User: The target is phosphoserine phosphatase.

Target sequence: MNVYDFDKTIYDGDSSMDFYKYNLKRDKSIIKFWPRQIKAALDYKRGKIDKTEMKTVFYEYFTAIPDMKKRVLEFWDEHREKIKPWYLEQKRDDDLIISASPEFMLEPICDELGIALIASVVDPRTGKNLKHNCWGAEKVARMEAFYDLGLMEAFYSDSYSDDPLAQYAEHAYLVDGDTIKPW

Starting minibinder sequence: QADVEGTATRTGDLLVVEFTADGYYVEVEYDADTNELAVLVIDPDGNEEDDWTLQLVLAEEGDYAFALMDEDGDPAFLIVFDRDNDFWVFDLLD

The two are predicted to dock like this:
């Protein structure tokens, strides 16, 4: 089986940021979360909080979205073309997407592609992380719960932060835009 | 993001940030003593945008953030100038 990160790997850009901008255009009221979001970003930069804590504060804006399930579906109607053509050409039905992005946000596009998903378990109403952020070594634990890691043929990611999981693949690849290189 | 082409300076209570992004030139002045804000926005055609507005979003312990809104009240730029004198600009245009 082949395993892929999502953002900057099979998706052109950062889907969480695209989703944020999409919501900002539709619900200007989410700017009221900016003071807390900026404070959390600075605290994270200074090492006062970890990435999971910073993301939890960032996702608090979800409380202002009236129908998150509908919003996510509408988002993908406008953003599905950002799935990279090179992935579509090589995808298999047994592919796994493993991502730090909210699982509820990626579910519709992964269902449309007919592929499995493991990602950050985030409450769509509150933005709270219900498990550890699906990042770095946590990806190993999350995948190992459902799969034999020894069956991972190829692993694709844009970032060496995924090195803990990449070590289990027969072949690991670094993705930079549409360019795929050895890890 | 940090490192848009620009500068940020702090002289006592006076903060000045200037940058170029998406063909816009933006200069922000904030006096932390008087709480006075001023902004200059030059569009890609060289015309001044007199009806864009600046808001103070954060002012804590030497950390500052400003929201620059266009004529329709849509956010165009979010500017952060931190206590370590680093600055970042989030480009919210398209």
């Amino acid at each position: 089986m082949n395993v892929y990160d999502f953002d900057k790997t099979i998706y052109d850009g950062d889907s969480s940021m695209d989703f944020y901008k999409y919501n900002l255009k539709r619900d200007k009221s989410i700017i009221k979360f900016w003071p807390r979001q900026i404070k959390a970003a600075l605290d994270y930069k200074r090492g006062k909080i970890d990435k999971t804590e910073m993301k939890t504060v960032f996702y608090e804006y979800f409380t202002a979205i009236p129908d998150m399930k509908k919003r996510v579906l509408e988002f993908w109607d406008e953003h599905r073309e950002k799935i990279k053509p090179w992935y579509l050409e090589q995808k298999r039905d047994d592919d796994l997407i493993i991502s730090a992005s909210p699982e509820f946000m990626l579910e519709p596009i992964c269902d449309e592609l007919g592929i499995a998903l493991i990602a950050s378990v985030v409450d769509p109403r509150t933005g709270k992380n219900l498990k550890h952020n699906c990042w770095g070594a946590e990806k190993v634990a999350r995948m190992e719960a459902f799969y034999d890691l020894g069956l991972m043929e190829a692993f694709y990611s844009d970032s060496y932060s995924d090195d803990p999981l990449a070590q289990y693949a027969e072949h690991a690849y670094l993705v930079d835009g549409d360019t795929i290189k050895p890890w | 993001q940090a490192d848009v082409e620009g500068t940020a300076t702090r002289t006592g209570d006076l903060l000045v940030v200037e940058f170029t992004a998406d063909g816009y030139y933006v200069e922000v002045e904030y006096d932390a003593d008087t709480n006075e804000l001023a902004v200059l926005v030059i569009d890609p055609d060289g015309n001044e945008e007199d009806d864009w507005t600046l808001q103070l979003v954060l002012a804590e312990e030497g950390d500052y953030a400003f929201a620059l809104m266009d004529e329709d009240g849509d956010p165009a730029f979010l500017i952060v100038f931190d206590r370590d004198n680093d600055f970042w600009v989030f480009d919210l245009l398209d």

All structures and binding outcomes here are computed, with no measurements behind them.

Asp74 to Ile with Asp94 to Asn in the binder: keep or toss, going by predicted binding?

Advisor: Either would do, as predicted binding is about the same. Both positions lie in binder loops. Asp74 forms a salt bridge with the target's Lys28, which the uncharged Ile only grazes. Position 94 trades a faint contact with target Lys25 for one with Lys21. The salt bridge appears dispensable, and the starting design remains the current lead.

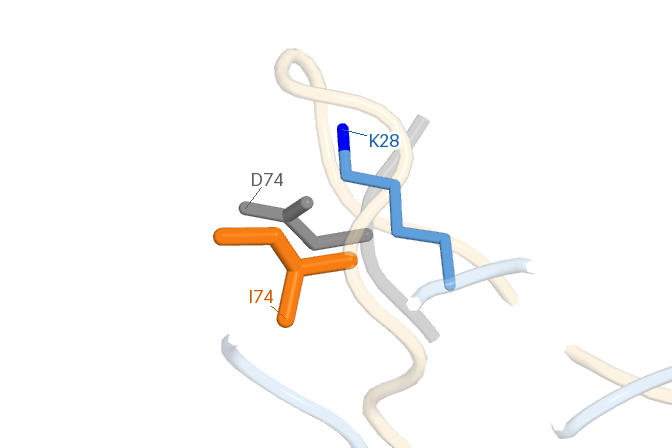
Asp74 to Ile beside target Lys28, with the old side chain in gray, the new one in orange and target residues in blue. Each close-up shows one of several predicted models, with close polar atoms joined by dashes; the text goes by what most predictions agree on, which may be fewer bonds.

User: If Val80 to Ser and Arg83 to Trp were made, would predicted binding suffer?

Advisor: Yes, it would suffer badly, and both are dropped. In the current lead, Val80 sits on a binder strand against the target's Ile38, while loop residue Arg83 leans on target Arg46, near the like charges of Arg46 and Lys48. The mutant has no reliable placement on the target, so its contacts are unknown. Ser may be too small and polar for Ile38, or Trp too bulky for its spot, but this pair cannot separate the two.

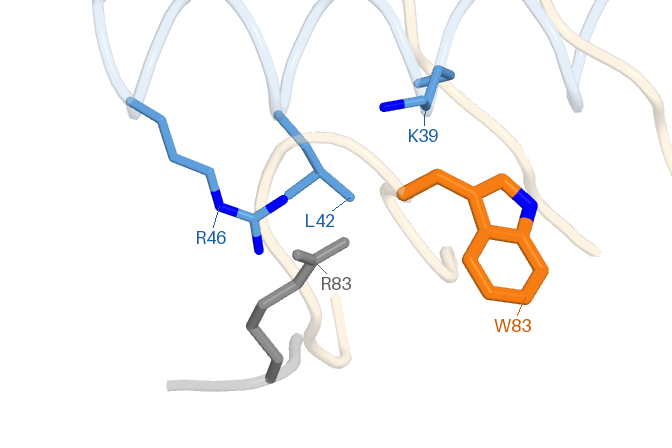
Arg83 to Trp, overlaid on the current lead's pose, with target Lys39, Leu42 and Arg46.

User: How does Leu93 to Ala look for binding?

Advisor: Unremarkable, with predicted binding essentially unchanged. Neither side chain at this binder loop position makes lasting contact with the target, so trimming it probably takes nothing from the interface. The current lead keeps Leu93.

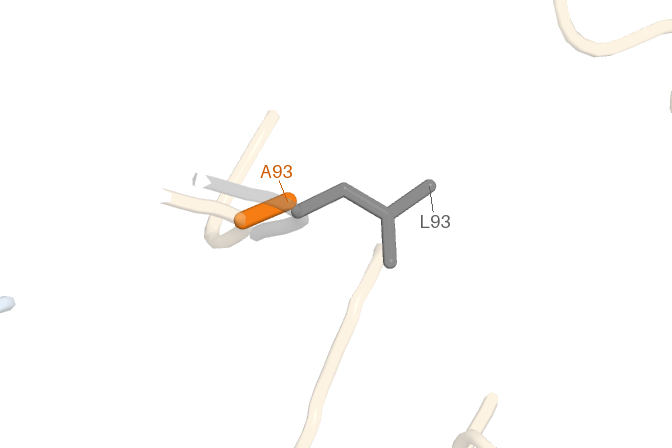
Leu93 to Ala, with no target residue near enough to be drawn.

User: Do Glu60 to Gln and Asp63 to Glu reduce the binder's predicted hold on the target?

Advisor: Yes, the predicted hold is reduced, so neither is kept. On one binder strand, Glu60 brushes target Lys39, and Gln brushes both Lys39 and Arg46. On the next, Glu63 retains Asp63's contact with target Leu42 and its salt bridge to Arg46. The binder's Val80 even gains a contact with Leu42, so the contacts do not explain the decline. Losing a negative charge near basic residues could matter, as could lengthening the side chain at 63.

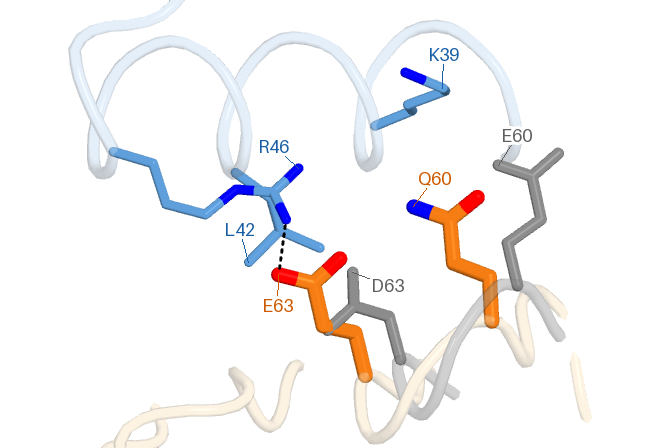
Asp63 to Glu and Glu60 to Gln, with target Lys39, Leu42 and Arg46.

User: Does Asn35 to Pro leave predicted binding unchanged?

Advisor: Yes, more or less. This binder strand position has no steady contact with the target as either Asn or Pro. Elsewhere, binder Leu58 slips off target Ile38 and binder Leu92 off target Leu24, at no evident cost. Proline often disrupts strands, but the prediction tolerates it here. The current lead stays as it is.

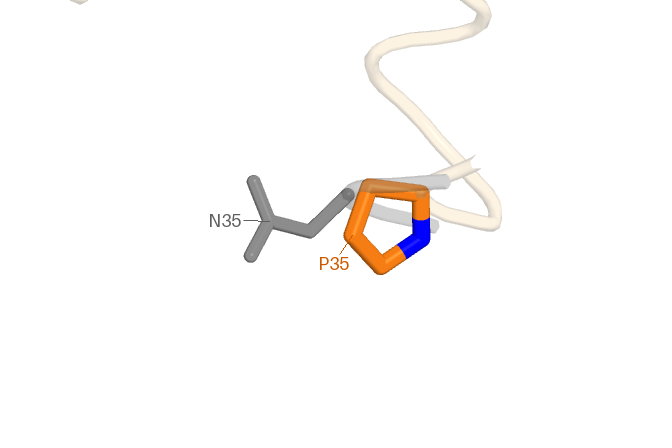
Ala65 aside, this view shows Asn35 to Pro, with no target residue near enough to be drawn.

User: Ala65 to Phe: keep or toss?

Advisor: Toss, because predicted binding worsens. Ala65 sits on a binder strand facing the target's Ile38. Phe touches both Ile38 and target Trp34, but the binder's Leu58 and Leu78 lose their contacts with Ile38. The ring probably acts as a wedge, keeping its neighbors from settling around that residue. Even against a hydrophobic patch, a larger hydrophobic side chain needs room.

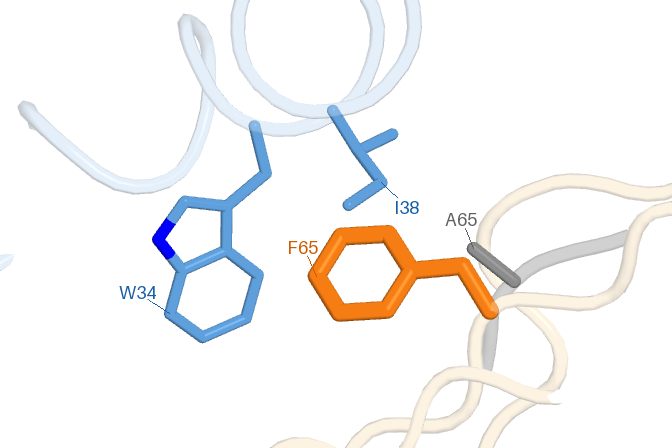
Ala65 to Phe, with target Trp34 and Ile38.

User: If Val57 to Ile were made, would binding suffer?

Advisor: No, it is predicted to hold steady. From its binder strand, Val57 rests against the target's Trp34 and Pro35, and Ile does the same. Both are branched and hydrophobic, and the extra carbon finds no new partner. The current lead keeps Val57.

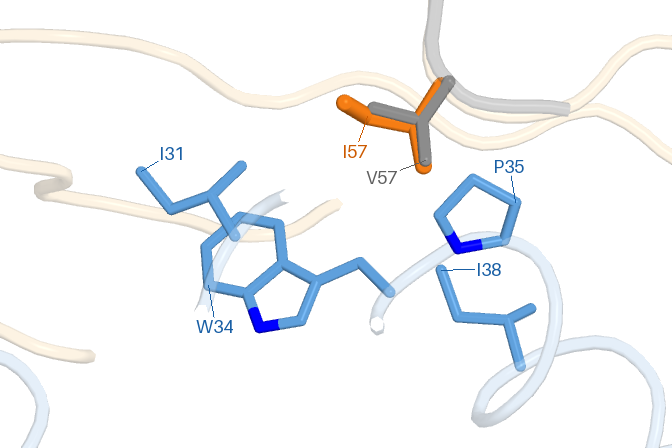
Val57 to Ile, with target Ile31, Trp34, Pro35 and Ile38.

User: How does Leu78 to Ala with Val80 to Arg look?

Advisor: Very poor: predicted binding deteriorates sharply, and the pair is discarded. These residues share a binder strand, where Leu78 covers target Trp34 and Ile38, and Val80 also meets Ile38. The mutant cannot be placed on the target with any certainty. Ala removes hydrophobic surface, while Arg brings a long, charged side chain to a nonpolar spot on an already positive face. Either could be responsible.

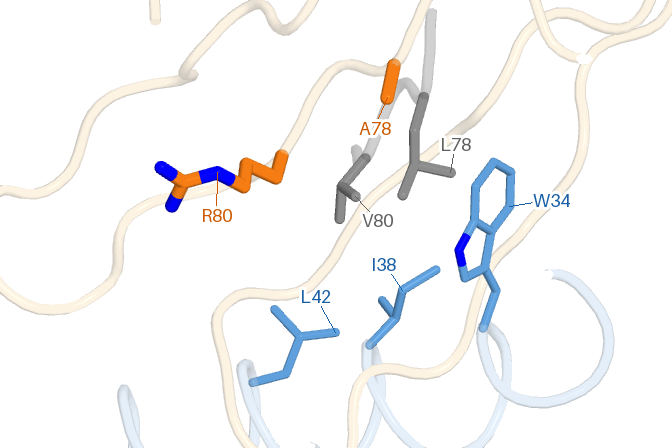
Leu78 to Ala and Val80 to Arg, overlaid on the current lead's pose, with target Trp34, Ile38 and Leu42.

User: Do Asp63 to Lys and Leu92 to Ile loosen the predicted hold?

Advisor: Yes, the predicted hold is greatly reduced, and neither is carried forward. Lys63 still touches target Leu42, but the salt bridge with Arg46 gives way to a positive charge close to the target's Lys39, Arg46 and Lys48. The binder's Asp82 also switches its salt bridge from Lys45 to Arg46. In the binder loop, Ile92 keeps Leu92's contacts with target Leu24 and Trp34 and adds a backbone hydrogen bond to Lys25. Charge repulsion at 63 is the likelier cause, though this mutant does not isolate it.

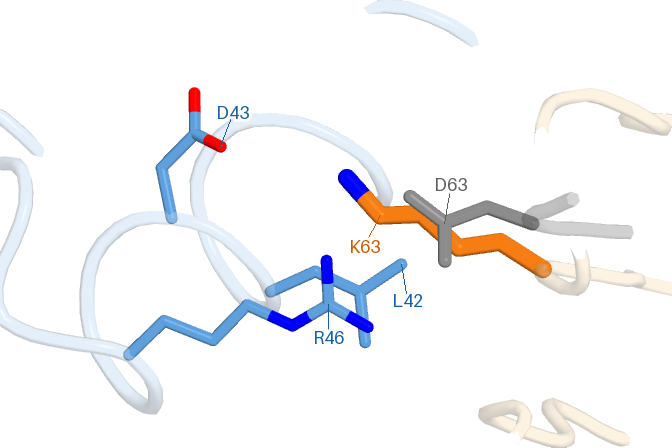
Asp63 to Lys, with target Leu42, Asp43 and Arg46.

User: Does Asp74 to Ala leave predicted binding unchanged?

Advisor: Yes, it is about the same, and the current lead stands. Ala loses the salt bridge to target Lys28 and has no steady contact of its own. This agrees with the mutant carrying Ile74. An ion pair on a loop may be worth little because water solvates both charges well when they are apart.

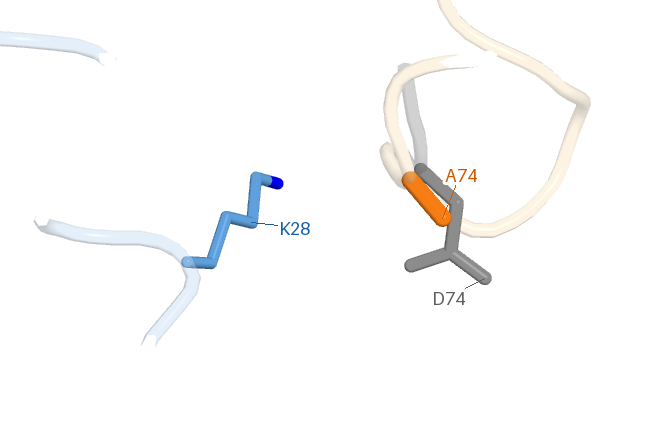
Asp74 to Ala, with target Lys28.

User: Val80 to Asn: keep or toss?

Advisor: Toss, as predicted binding is far worse. Val80's contact with target Ile38 is replaced by no dependable binding arrangement at all. Asn is close to Val in size but polar, and Ile38's side chain offers it no hydrogen bonds. Asn also suits strands less well. This lone substitution shows that position 80 is sensitive, which could account for the earlier mutants with Ser or Arg there.

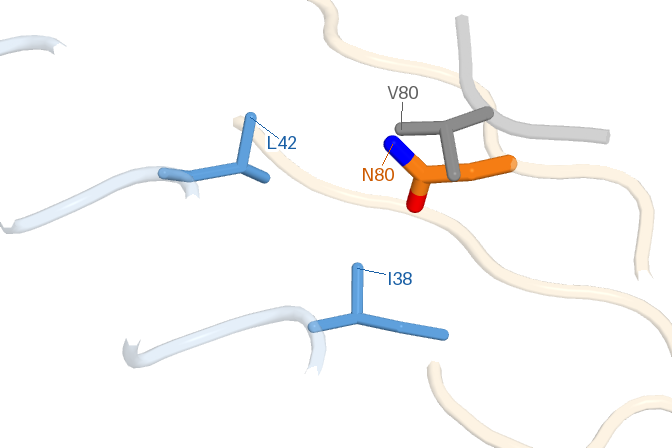
Val80 to Asn, overlaid on the current lead's pose, with target Ile38 and Leu42.

User: If Val80 to Arg and Arg83 to Gln were made, would binding suffer?

Advisor: Yes, predicted binding would suffer severely, so both are dropped. Gln83 would remove a positive charge near the target's Arg46 and Lys48, which looks sensible, but the mutant again finds no trustworthy position on the target. Every polar or charged replacement of Val80 so far has this result, which points to the loss of its hydrophobic fit against Ile38. Any effect of Gln83 is masked.

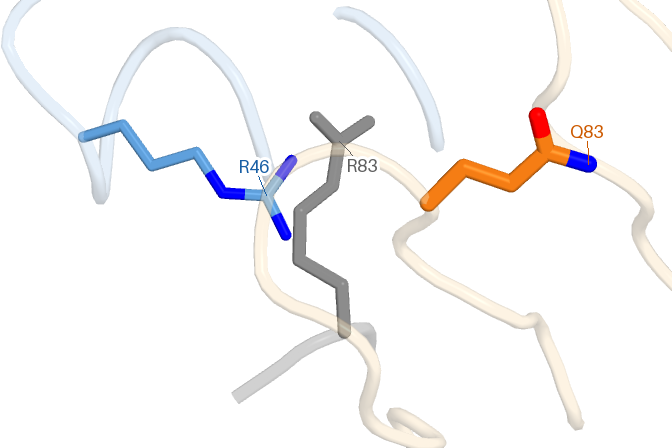
Arg83 to Gln, overlaid on the current lead's pose, with target Arg46.

User: How does Glu60 to Tyr look?

Advisor: Neutral, with predicted binding much the same. Where Glu60 only skims target Lys39, Tyr lies against it, and the binder's Leu92 picks up a contact with target Lys21. Neither yields a clear gain, so the current lead keeps Glu60. Since the charge at 60 can go without penalty here, the earlier decline with Gln60 and Glu63 may owe more to position 63.

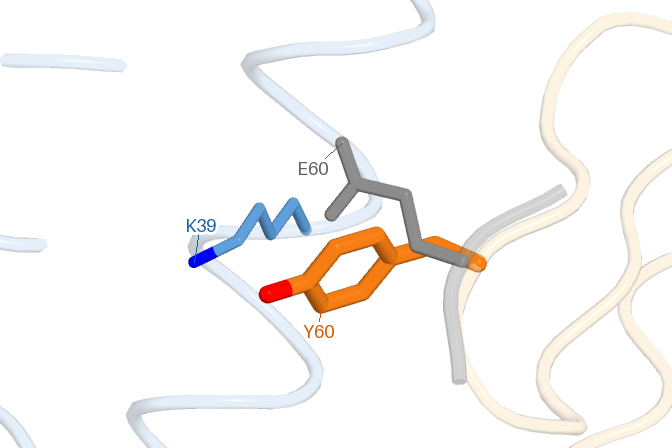
Glu60 to Tyr, with target Lys39.

User: Does Leu92 to Gln weaken the predicted hold?

Advisor: No, the predicted hold becomes firmer, and this mutant is now the current lead. Leu92 touches the target's Leu24 and Trp34. Gln gives up Trp34, keeps Leu24, and both rests against Lys21 and hydrogen bonds to its backbone. Nearby, the binder's Phe90 gains contacts with target Met17, Tyr20 and Lys21. The amide, able to make a bond that Leu's side chain cannot, may anchor this loop and help seat Phe90 on the target helix.

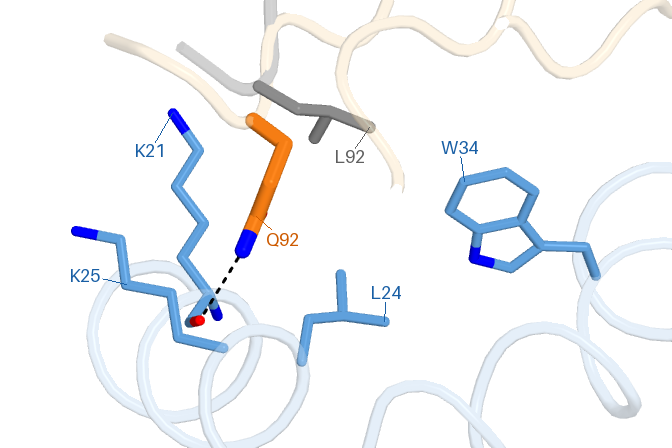
Leu92 to Gln, with target Lys21, Leu24, Lys25 and Trp34.

User: Do Asp74 to Asn and Asp82 to Glu leave predicted binding unchanged?

Advisor: No, predicted binding goes up, and both join Gln92 in the current lead. Asn74 gives up the salt bridge with target Lys28 and just grazes it. On its binder strand, Asp82 pairs only with target Lys45, whereas the longer Glu reaches both Lys45 and Arg46 and lies against Leu42. Binder Val57 loses its contacts with target Trp34 and Pro35. Glu82's reach is the more plausible source of the gain, given the neutral results at 74, but it is not tested alone.

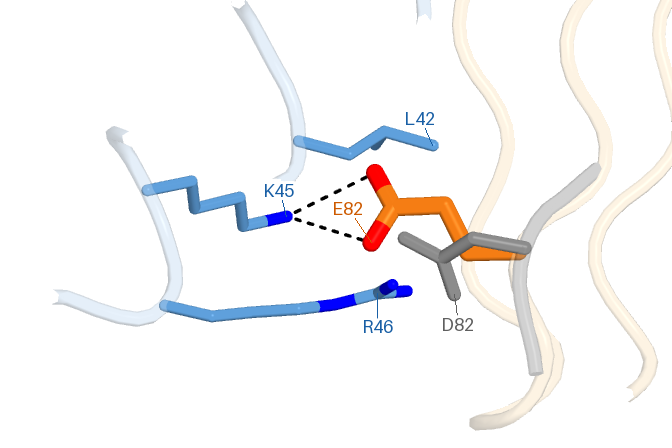
Asp82 to Glu, with target Leu42, Lys45 and Arg46.

User: Which design is best overall?

Advisor: The one combining Asp74 to Asn, Asp82 to Glu and Leu92 to Gln. Its modelled interface is confident, and it is predicted to bind far better than the starting design.

Final sequence: QADVEGTATRTGDLLVVEFTADGYYVEVEYDADTNELAVLVIDPDGNEEDDWTLQLVLAEEGDYAFALMDEDGNPAFLIVFERDNDFWVFDQLD

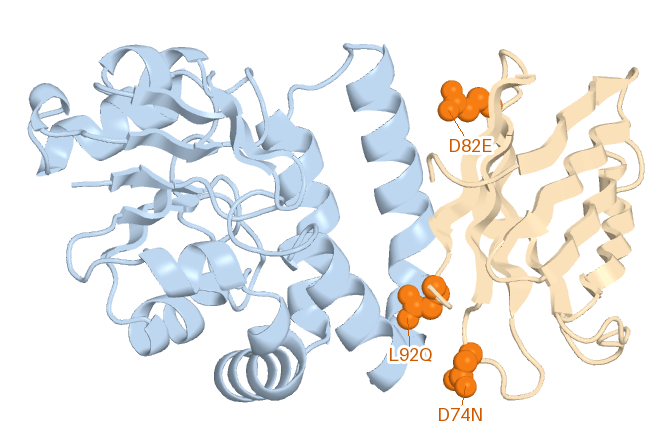
The whole final complex, with the target in pale blue, the binder in pale orange and side chains that differ from the start as orange spheres.

User: What does this target want from a binder?

Advisor: The predictions favor a snug hydrophobic surface over the target's helical Trp34 and Ile38, supplied by binder Leu58, Ala65, Ala67, Pro75, Leu78 and Val80. They favor Val at 80 over polar or charged residues, and a small side chain at 65 over a bulky ring.

Around that patch, they favor acidic side chains facing the target's positive charges: Asp63 toward Arg46, Asp86 toward Lys45, and Glu82 spanning both. Position 63 seems best left short and negative, and a positive charge there is best avoided, though both inferences come from paired substitutions.

At the other side of the interface, they favor Gln92 hydrogen bonding to the backbone of target Lys21, with binder Phe90 lying across target Met17, Tyr20, Lys21, Leu24 and Trp34. Binder positions 35, 57, 60, 74, 93 and 94 tolerate the substitutions tried, so the predictions put the priority on the hydrophobic center, the acidic flank and the anchor at 92.